The starting design is a 116-residue nanobody (VHH) against a bacterial plasmid maintenance system killer protein.

Target sequence: MIKDFKDKGLSELFETGKTSKIDQKMHQRIKVRLDRLEQAASPSDMRLPGFNFHPLSGFNPTRYTVHVNGPWCITFEFLNGDAYNVDFEQYH

Starting nanobody: EVQLVESGGGLVQPGRSLTLSCAASGFTIDDFSMGWYRQAPGKQRELVAAISDGSTYYADSVKGRFTISRDNAKNSIYLQMNSLRPEDTALYYCAADDGRTDEIYWGQGTQVTVSS

Predicted starting complex, target first:
């Protein structure tokens, strides 16, 4: 289960289905990724084609990323079936 | 050389069924995450279904109508598409992701057209 968000646009989109804080063209892709993360039992459940799932270097606890669109990614920590500090970030 | 070759597309009437096939060569699909994407004209490519490590994913728009399957002996995946609707019209792509690198492999696509 997703336990908390760092990004308010993600939390609004996950909880209400809409947000003005994120470009609407990304909403469907974000919803797909958040719905999968909500159901995930382990980080590897996020390894789907096109998600570009991988751990990020230099974090303790480990942070993971999945790609959304362009430079935009969803990042998170995962422990015992739960996702924490879910954020919406730009990476290259 | 790694290749994914899709087949089984065509023109069908609403409510009918199609089965898409994707044959992989140059690698074995056993340890890969495999899936089907589709792209309608003027829209972004979207993930329709995926299969990885014995778990599956389906987009909400196809849940209950489409079924992905894997046959490791034939090095292939399939998409059974039932109760087809005009909004399912798209170019359907096979995709493979080995999870160890950032590489994703794409097929060239097979056209599915649902029209009365």

Numbering runs sequentially along each chain and follows no antibody scheme. Nothing here has been measured: the structures and the effects of the mutations all come from computational prediction.

The nanobody sits across a target loop, Arg47-Leu48-Pro49, and a neighbouring helix. Its Ser33 in CDR1 and Tyr37 in the framework hydrogen bond to the loop's backbone, and both lie against target Pro49, as do Asp97 and Ile104 of CDR3. Binder Leu47 and Tyr57 cover target Leu48, with the tyrosine also reaching target Val32. Along the helix, Ser55 and the Thr56 backbone in CDR2 hydrogen bond to target Arg36, and framework Glu46 to target Gln28. Framework Asp60 lies near a like charge, target Asp35.

## Mutant 1: G99S

G99S scores about level with the starting design. Gly99 in CDR3 only grazes target Arg47, whereas serine rests against it. The closer contact brings no evident benefit, so the starting sequence remains the working design, the one on which the next mutation is made.

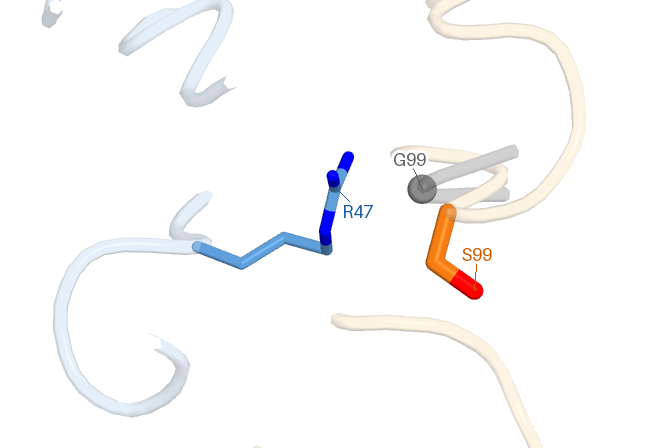
G99S beside target Arg47, with the old side chain in gray, the new one in orange and the target in blue. Dashes in these pictures mark polar contacts in a single prediction; the text counts only contacts that most of the models share.

## Mutant 2: S52D

S52D is predicted to diminish binding. Ser52 in CDR2 has only marginal contact with target Arg47, and although an aspartate could in principle pair with that arginine, the mutant cannot be placed on the target with confidence. One possibility is that the carboxylate loses water without reaching a good salt-bridge geometry. Serine stays.

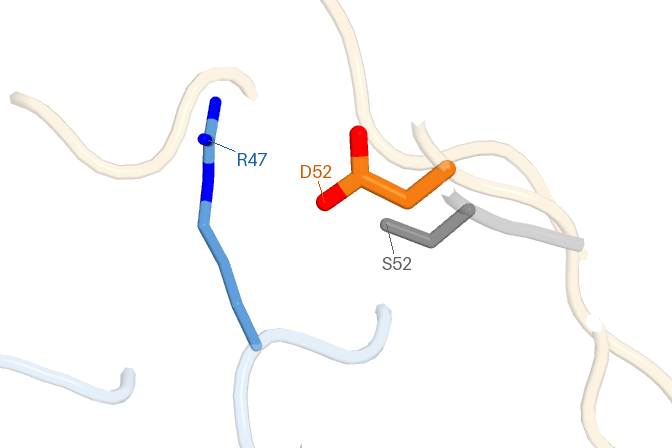
The S52D mutation, shown with target Arg47.

## Mutant 3: Y57L

Y57L scores below the working design. Tyr57 in CDR2 spans target Val32 and Leu48, linking the helix and the loop, while the leucine version has no reliable binding mode. Leucine is hydrophobic too, so the reach and flat face of the ring are probably what is missed. The tyrosine is kept.

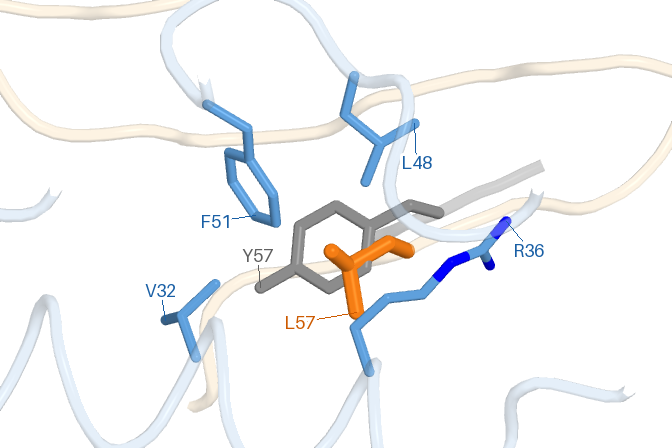
Y57L with target Val32, Arg36, Leu48 and Phe51.

## Mutant 4: S33V

S33V is expected to reduce affinity, and it is dropped. Binder Ser33 hydrogen bonds to the backbone of target Arg47 while fitting against Leu48 and Pro49 of the same loop. With valine, the nanobody's placement becomes uncertain. Valine has no hydroxyl and adds a branch close to the backbone, and either difference could spoil so close a fit.

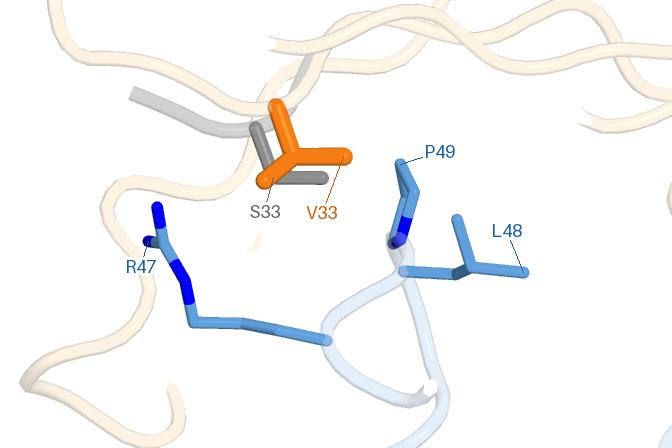
S33V next to target Arg47, Leu48 and Pro49.

## Mutant 5: S55E

With S55E, the nanobody scores below the working design. Ser55 in CDR2 hydrogen bonds to target Arg36, so glutamate looks like a route to a salt bridge, yet no dependable complex emerges. The longer side chain may overshoot a partner that serine already reaches. The working design is unchanged.

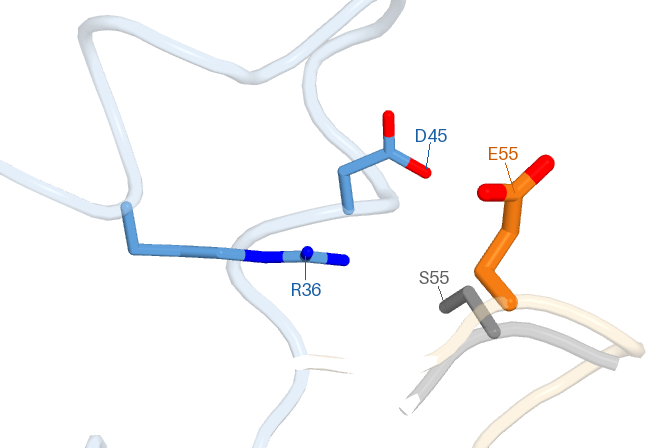
S55E alongside target Arg36 and Asp45.

## Mutant 6: S33D

S33D is predicted to diminish binding. The hydrogen bond from binder Ser33 to the target Arg47 backbone is again at stake, and again the docking is uncertain. Aspartate is polar, but when charged it cannot donate a hydrogen bond, and it would sit beside nonpolar target Leu48 and Pro49. Taken with S33V, this suggests that the site prefers a small, neutral hydroxyl. Ser33 is retained.

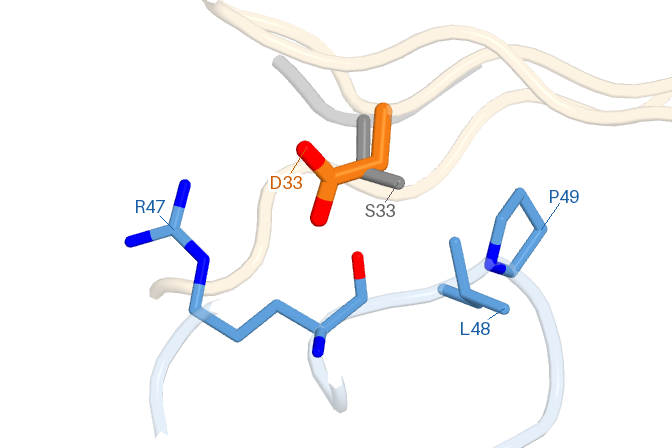
S33D with the target's Arg47, Leu48 and Pro49.

## Mutant 7: I104E

I104E is predicted to boost binding. Ile104 in CDR3 makes nonpolar contact with target Pro49, whereas glutamate hydrogen bonds to the backbone of target Gly50. Elsewhere, binder Leu47 gains contact with target Val32 and Phe51, and binder Ala95 with target Pro49. In exchange, binder Ser33 and Tyr57 ease away from target Pro49 and Leu48, respectively.

A carboxylate is a good acceptor for a backbone NH, so the new bond plausibly anchors the loop, though the repacking may contribute as well. I104E joins the working design.

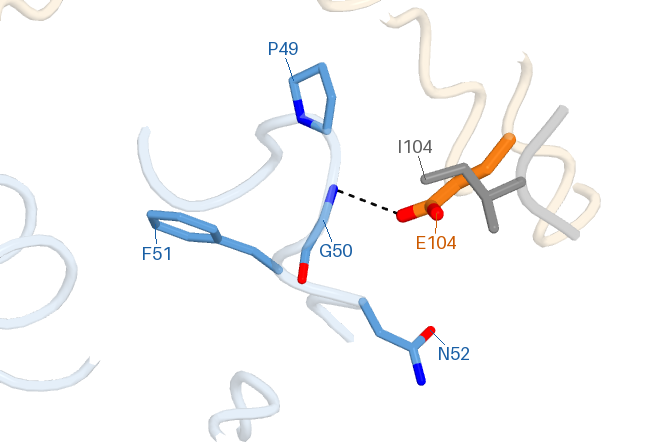
I104E with target Pro49, Gly50, Phe51 and Asn52.

## Mutant 8: A95T

A95T scores below the new working design and is set aside. Ala95, at the base of CDR3, fits against target Pro49, but the larger threonine hardly meets it. Binder Leu47 also loses target Val32, and binder Asp97 loses target Leu48. Regaining the bond from binder Glu46 to target Gln28, and the contact of binder Tyr57 with target Leu48, does not compensate. The branched side chain seems to disturb how the loop seats.

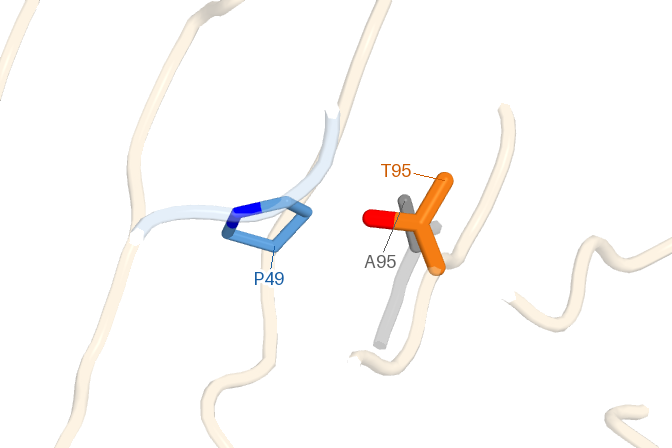
A95T beside target Pro49.

## Mutant 9: G35M

G35M is expected to reduce affinity sharply. Gly35, at the end of CDR1, lies just within reach of target Pro49, and methionine leaves the complex without a credible arrangement. The likely reason is that glycine leaves room for the target loop and a long side chain takes that room away. Glycine stays.

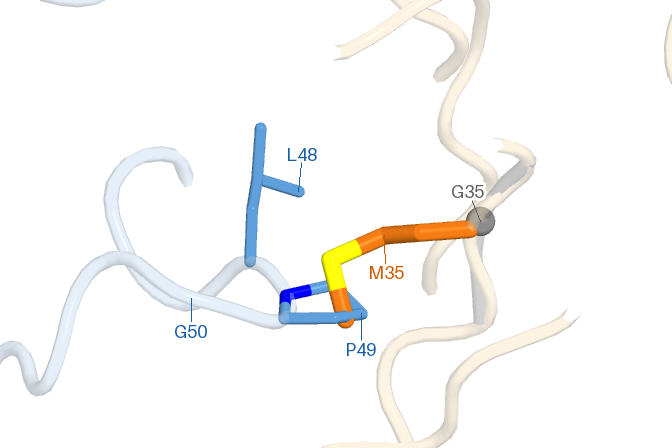
G35M laid onto the earlier design's pose, with target Leu48, Pro49 and Gly50.

## Mutant 10: S52D

S52D, now made on the I104E background, scores far below the working design. Here binder Ser52 brushes target Arg47 and Leu48, and aspartate once more gives no trustworthy placement. The same direction on two backgrounds strengthens the inference that a carboxylate fits poorly at this spot, despite the nearby arginine. It is not carried forward.

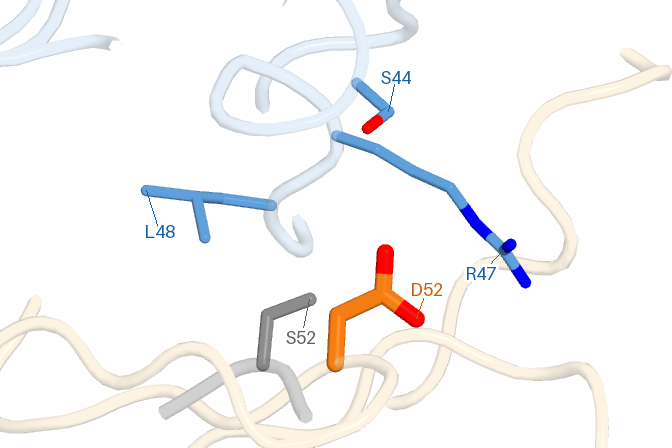
S52D with target Ser44, Arg47 and Leu48.

## Mutant 11: D102G

D102G is expected to enhance affinity. Asp102 in CDR3 has only a glancing contact with target Asn52, and glycine an equally faint one with target Arg47, so the contacts do not explain the gain. Glycine may let CDR3 adopt a more comfortable backbone shape, or removing a charge may relax this acidic loop. The working design becomes D102G/I104E.

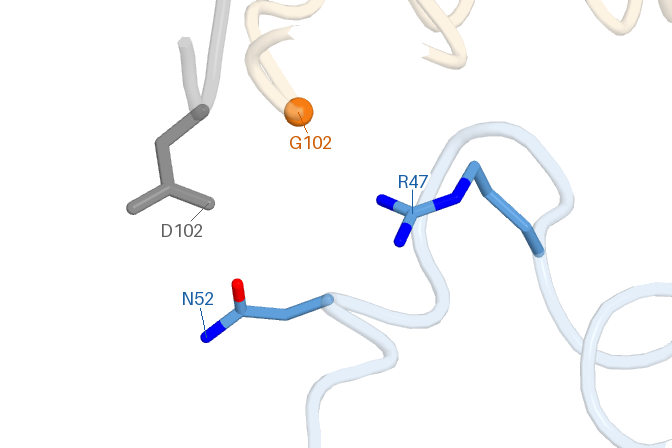
D102G shown with target Arg47 and Asn52.

## Mutant 12: G35Y

G35Y is predicted to diminish binding severely and is discarded. Binder Gly35 still only skims target Pro49, and with tyrosine there is no well-defined complex. A flexible chain and an aromatic ring now give the same result, which points to lack of space. A residue with almost no contact can matter because of the room it leaves.

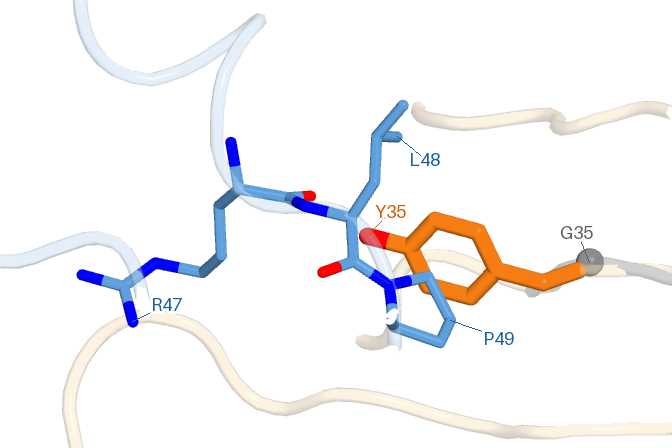
G35Y superimposed on the earlier design's pose, with target Arg47, Leu48 and Pro49.

## Mutant 13: A95F

The A95F mutant scores far below the working design. The methyl group of binder Ala95 already meets target Pro49, and a phenyl ring probably cannot fit without displacing the proline. In keeping with that, the prediction settles on no convincing orientation. Alanine remains.

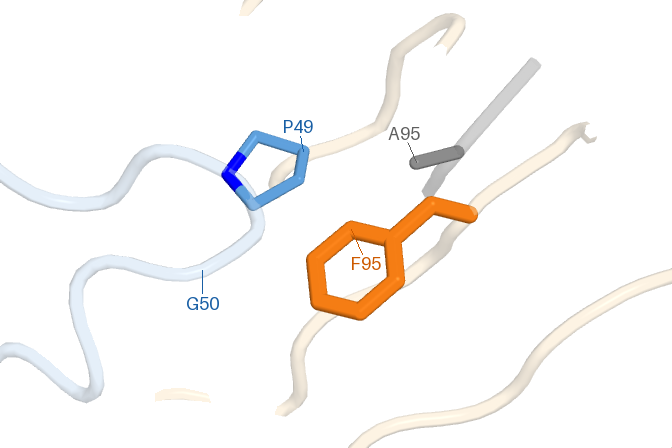
A95F near target Pro49 and Gly50.

## Mutant 14: A95I

A95I is expected to reduce affinity. Isoleucine keeps the contact with target Pro49, but the nanobody shifts. Binder Ser33 picks up that proline, binder Ala50 moves to it from target Leu48, and binder Leu47 trades target Val32 for Leu48. The hydrogen bond from binder Glu104 to target Gly50 is lost.

Threonine, phenylalanine and isoleucine all fall behind alanine, so size appears to be the limit at this position. Ala95 is kept.

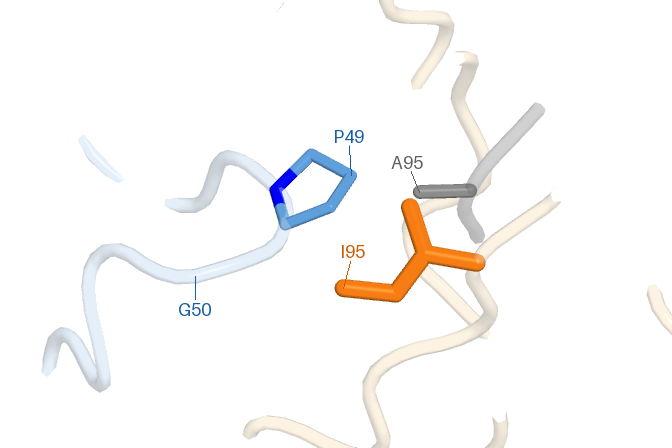
A95I with the target's Pro49 and Gly50.

## Mutant 15: D97A

D97A scores above the working design. Asp97 in CDR3 lies against target Leu48 and Pro49, while alanine touches just the proline. The backbone of binder Gly99 gains a hydrogen bond to target Arg47, and that of binder Thr56 loses its bond to target Arg36. A methyl group probably suits this nonpolar patch better than a partly buried charge does. The working design is now D97A/D102G/I104E.

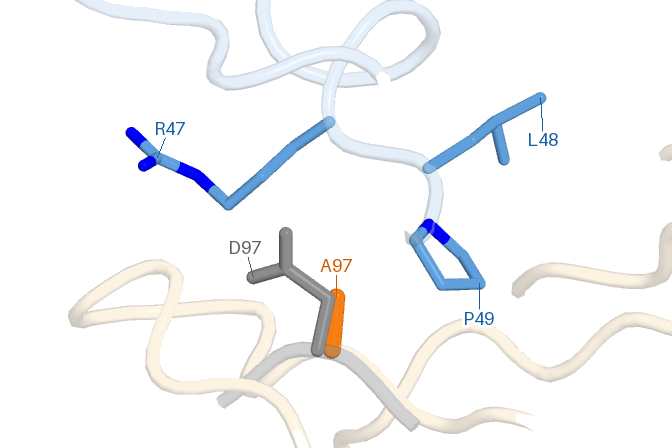
D97A alongside target Arg47, Leu48 and Pro49.

## Mutant 16: D98W

D98W is predicted to diminish binding greatly. Asp98 in CDR3 scarcely reaches target Arg47, and tryptophan makes no consistent contact with the target, so direct contacts do not account for a loss this large. Aspartate might support the shape of CDR3 or attract the arginine from a distance, or the bulky indole might distort the loop. Asp98 stays.

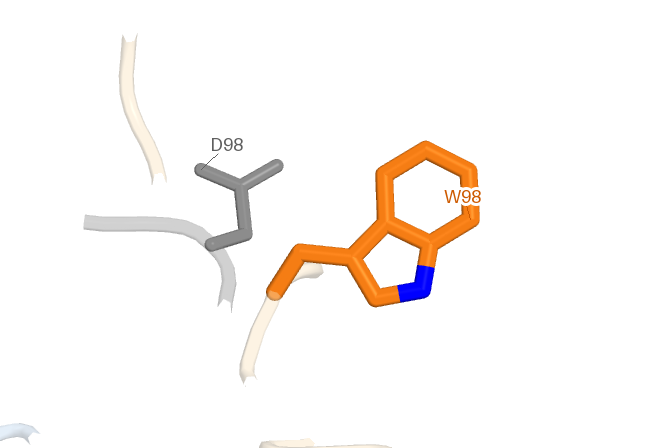
D98W, with no target residue close enough to be drawn.

## Mutant 17: G99Q

G99Q is predicted to boost binding and is carried forward. Binder position 99 hydrogen bonds to target Arg47 through its backbone both before and after, which leaves the gain unexplained by contacts. Glutamine may steady that backbone. Serine made no real difference earlier, however, so replacing glycine is not sufficient in itself: either the longer side chain or the intervening CDR3 mutations could matter.

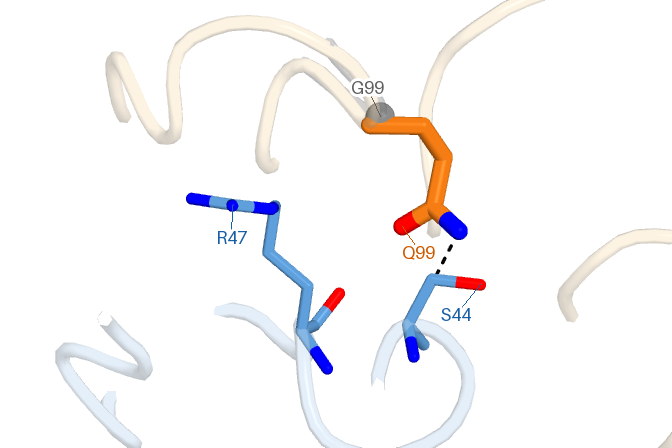
G99Q with target Ser44 and Arg47.

## Mutant 18: S52F

S52F scores far below the working design and is not kept. By this stage binder Ser52 hydrogen bonds to target Arg36. Phenylalanine instead leans on target Arg36 and Leu48, and the bonds from binder Ser55 to target Arg36 and from the binder Thr56 backbone to target Gln39 disappear. Binder Ser33 also loses contact with target Leu48. The ring seems to add surface at the cost of a more valuable polar network.

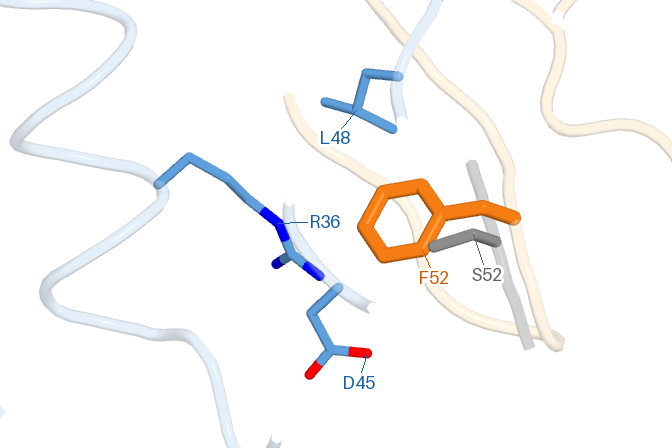
S52F with target Arg36, Asp45 and Leu48.

## The final design and what the target wants

The best design is D97A/G99Q/D102G/I104E, which scores far above the start with changes confined to CDR3.

Final sequence: EVQLVESGGGLVQPGRSLTLSCAASGFTIDDFSMGWYRQAPGKQRELVAAISDGSTYYADSVKGRFTISRDNAKNSIYLQMNSLRPEDTALYYCAAADQRTGEEYWGQGTQVTVSS

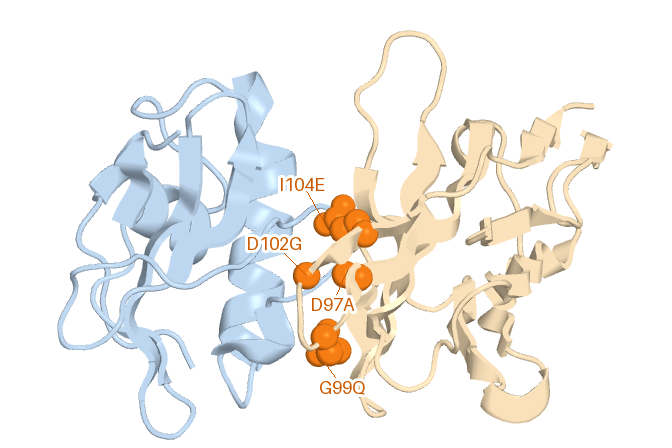
The whole final complex, with the target in pale blue, the binder in pale orange and the side chains that differ from the start as orange spheres.

The predictions favor a binder that makes room for target Pro49 and hydrogen bonds to the backbone around it. On the nanobody, Gly35, Ala95 and Ala97 provide small, uncharged surroundings for the proline. Binder Ser33, Tyr37 and Glu104 bond to the backbone of target Arg47, Pro49 and Gly50, respectively. In CDR3, the Gln99 backbone also holds target Arg47, and glycine is preferred to aspartate at 102 for reasons that remain unclear.

Toward the helix, the predictions favor small hydroxyl side chains at binder positions 52 and 55, facing target Arg36, and an aromatic Tyr57 over target Val32. Binder Leu47 covers target Val32 and Phe51, binder Ala50 meets target Leu48, and the binder Thr56 backbone bonds to target Gln39. These last three binder residues, like Tyr37, are never mutated, so their roles rest on the modelled structure alone. The like-charge pairing of binder Asp60 with target Asp35 is also untested.

The changes to avoid on the binder, as predicted, are extra bulk at 35 and 95, valine or aspartate at 33, phenylalanine at 52, leucine at 57 and tryptophan at 98. Acidic residues at 52 and 55 are disfavored as well, even with target arginines close by. At this site, fit and hydrogen-bond geometry appear to count for more than added surface or simple charge matching.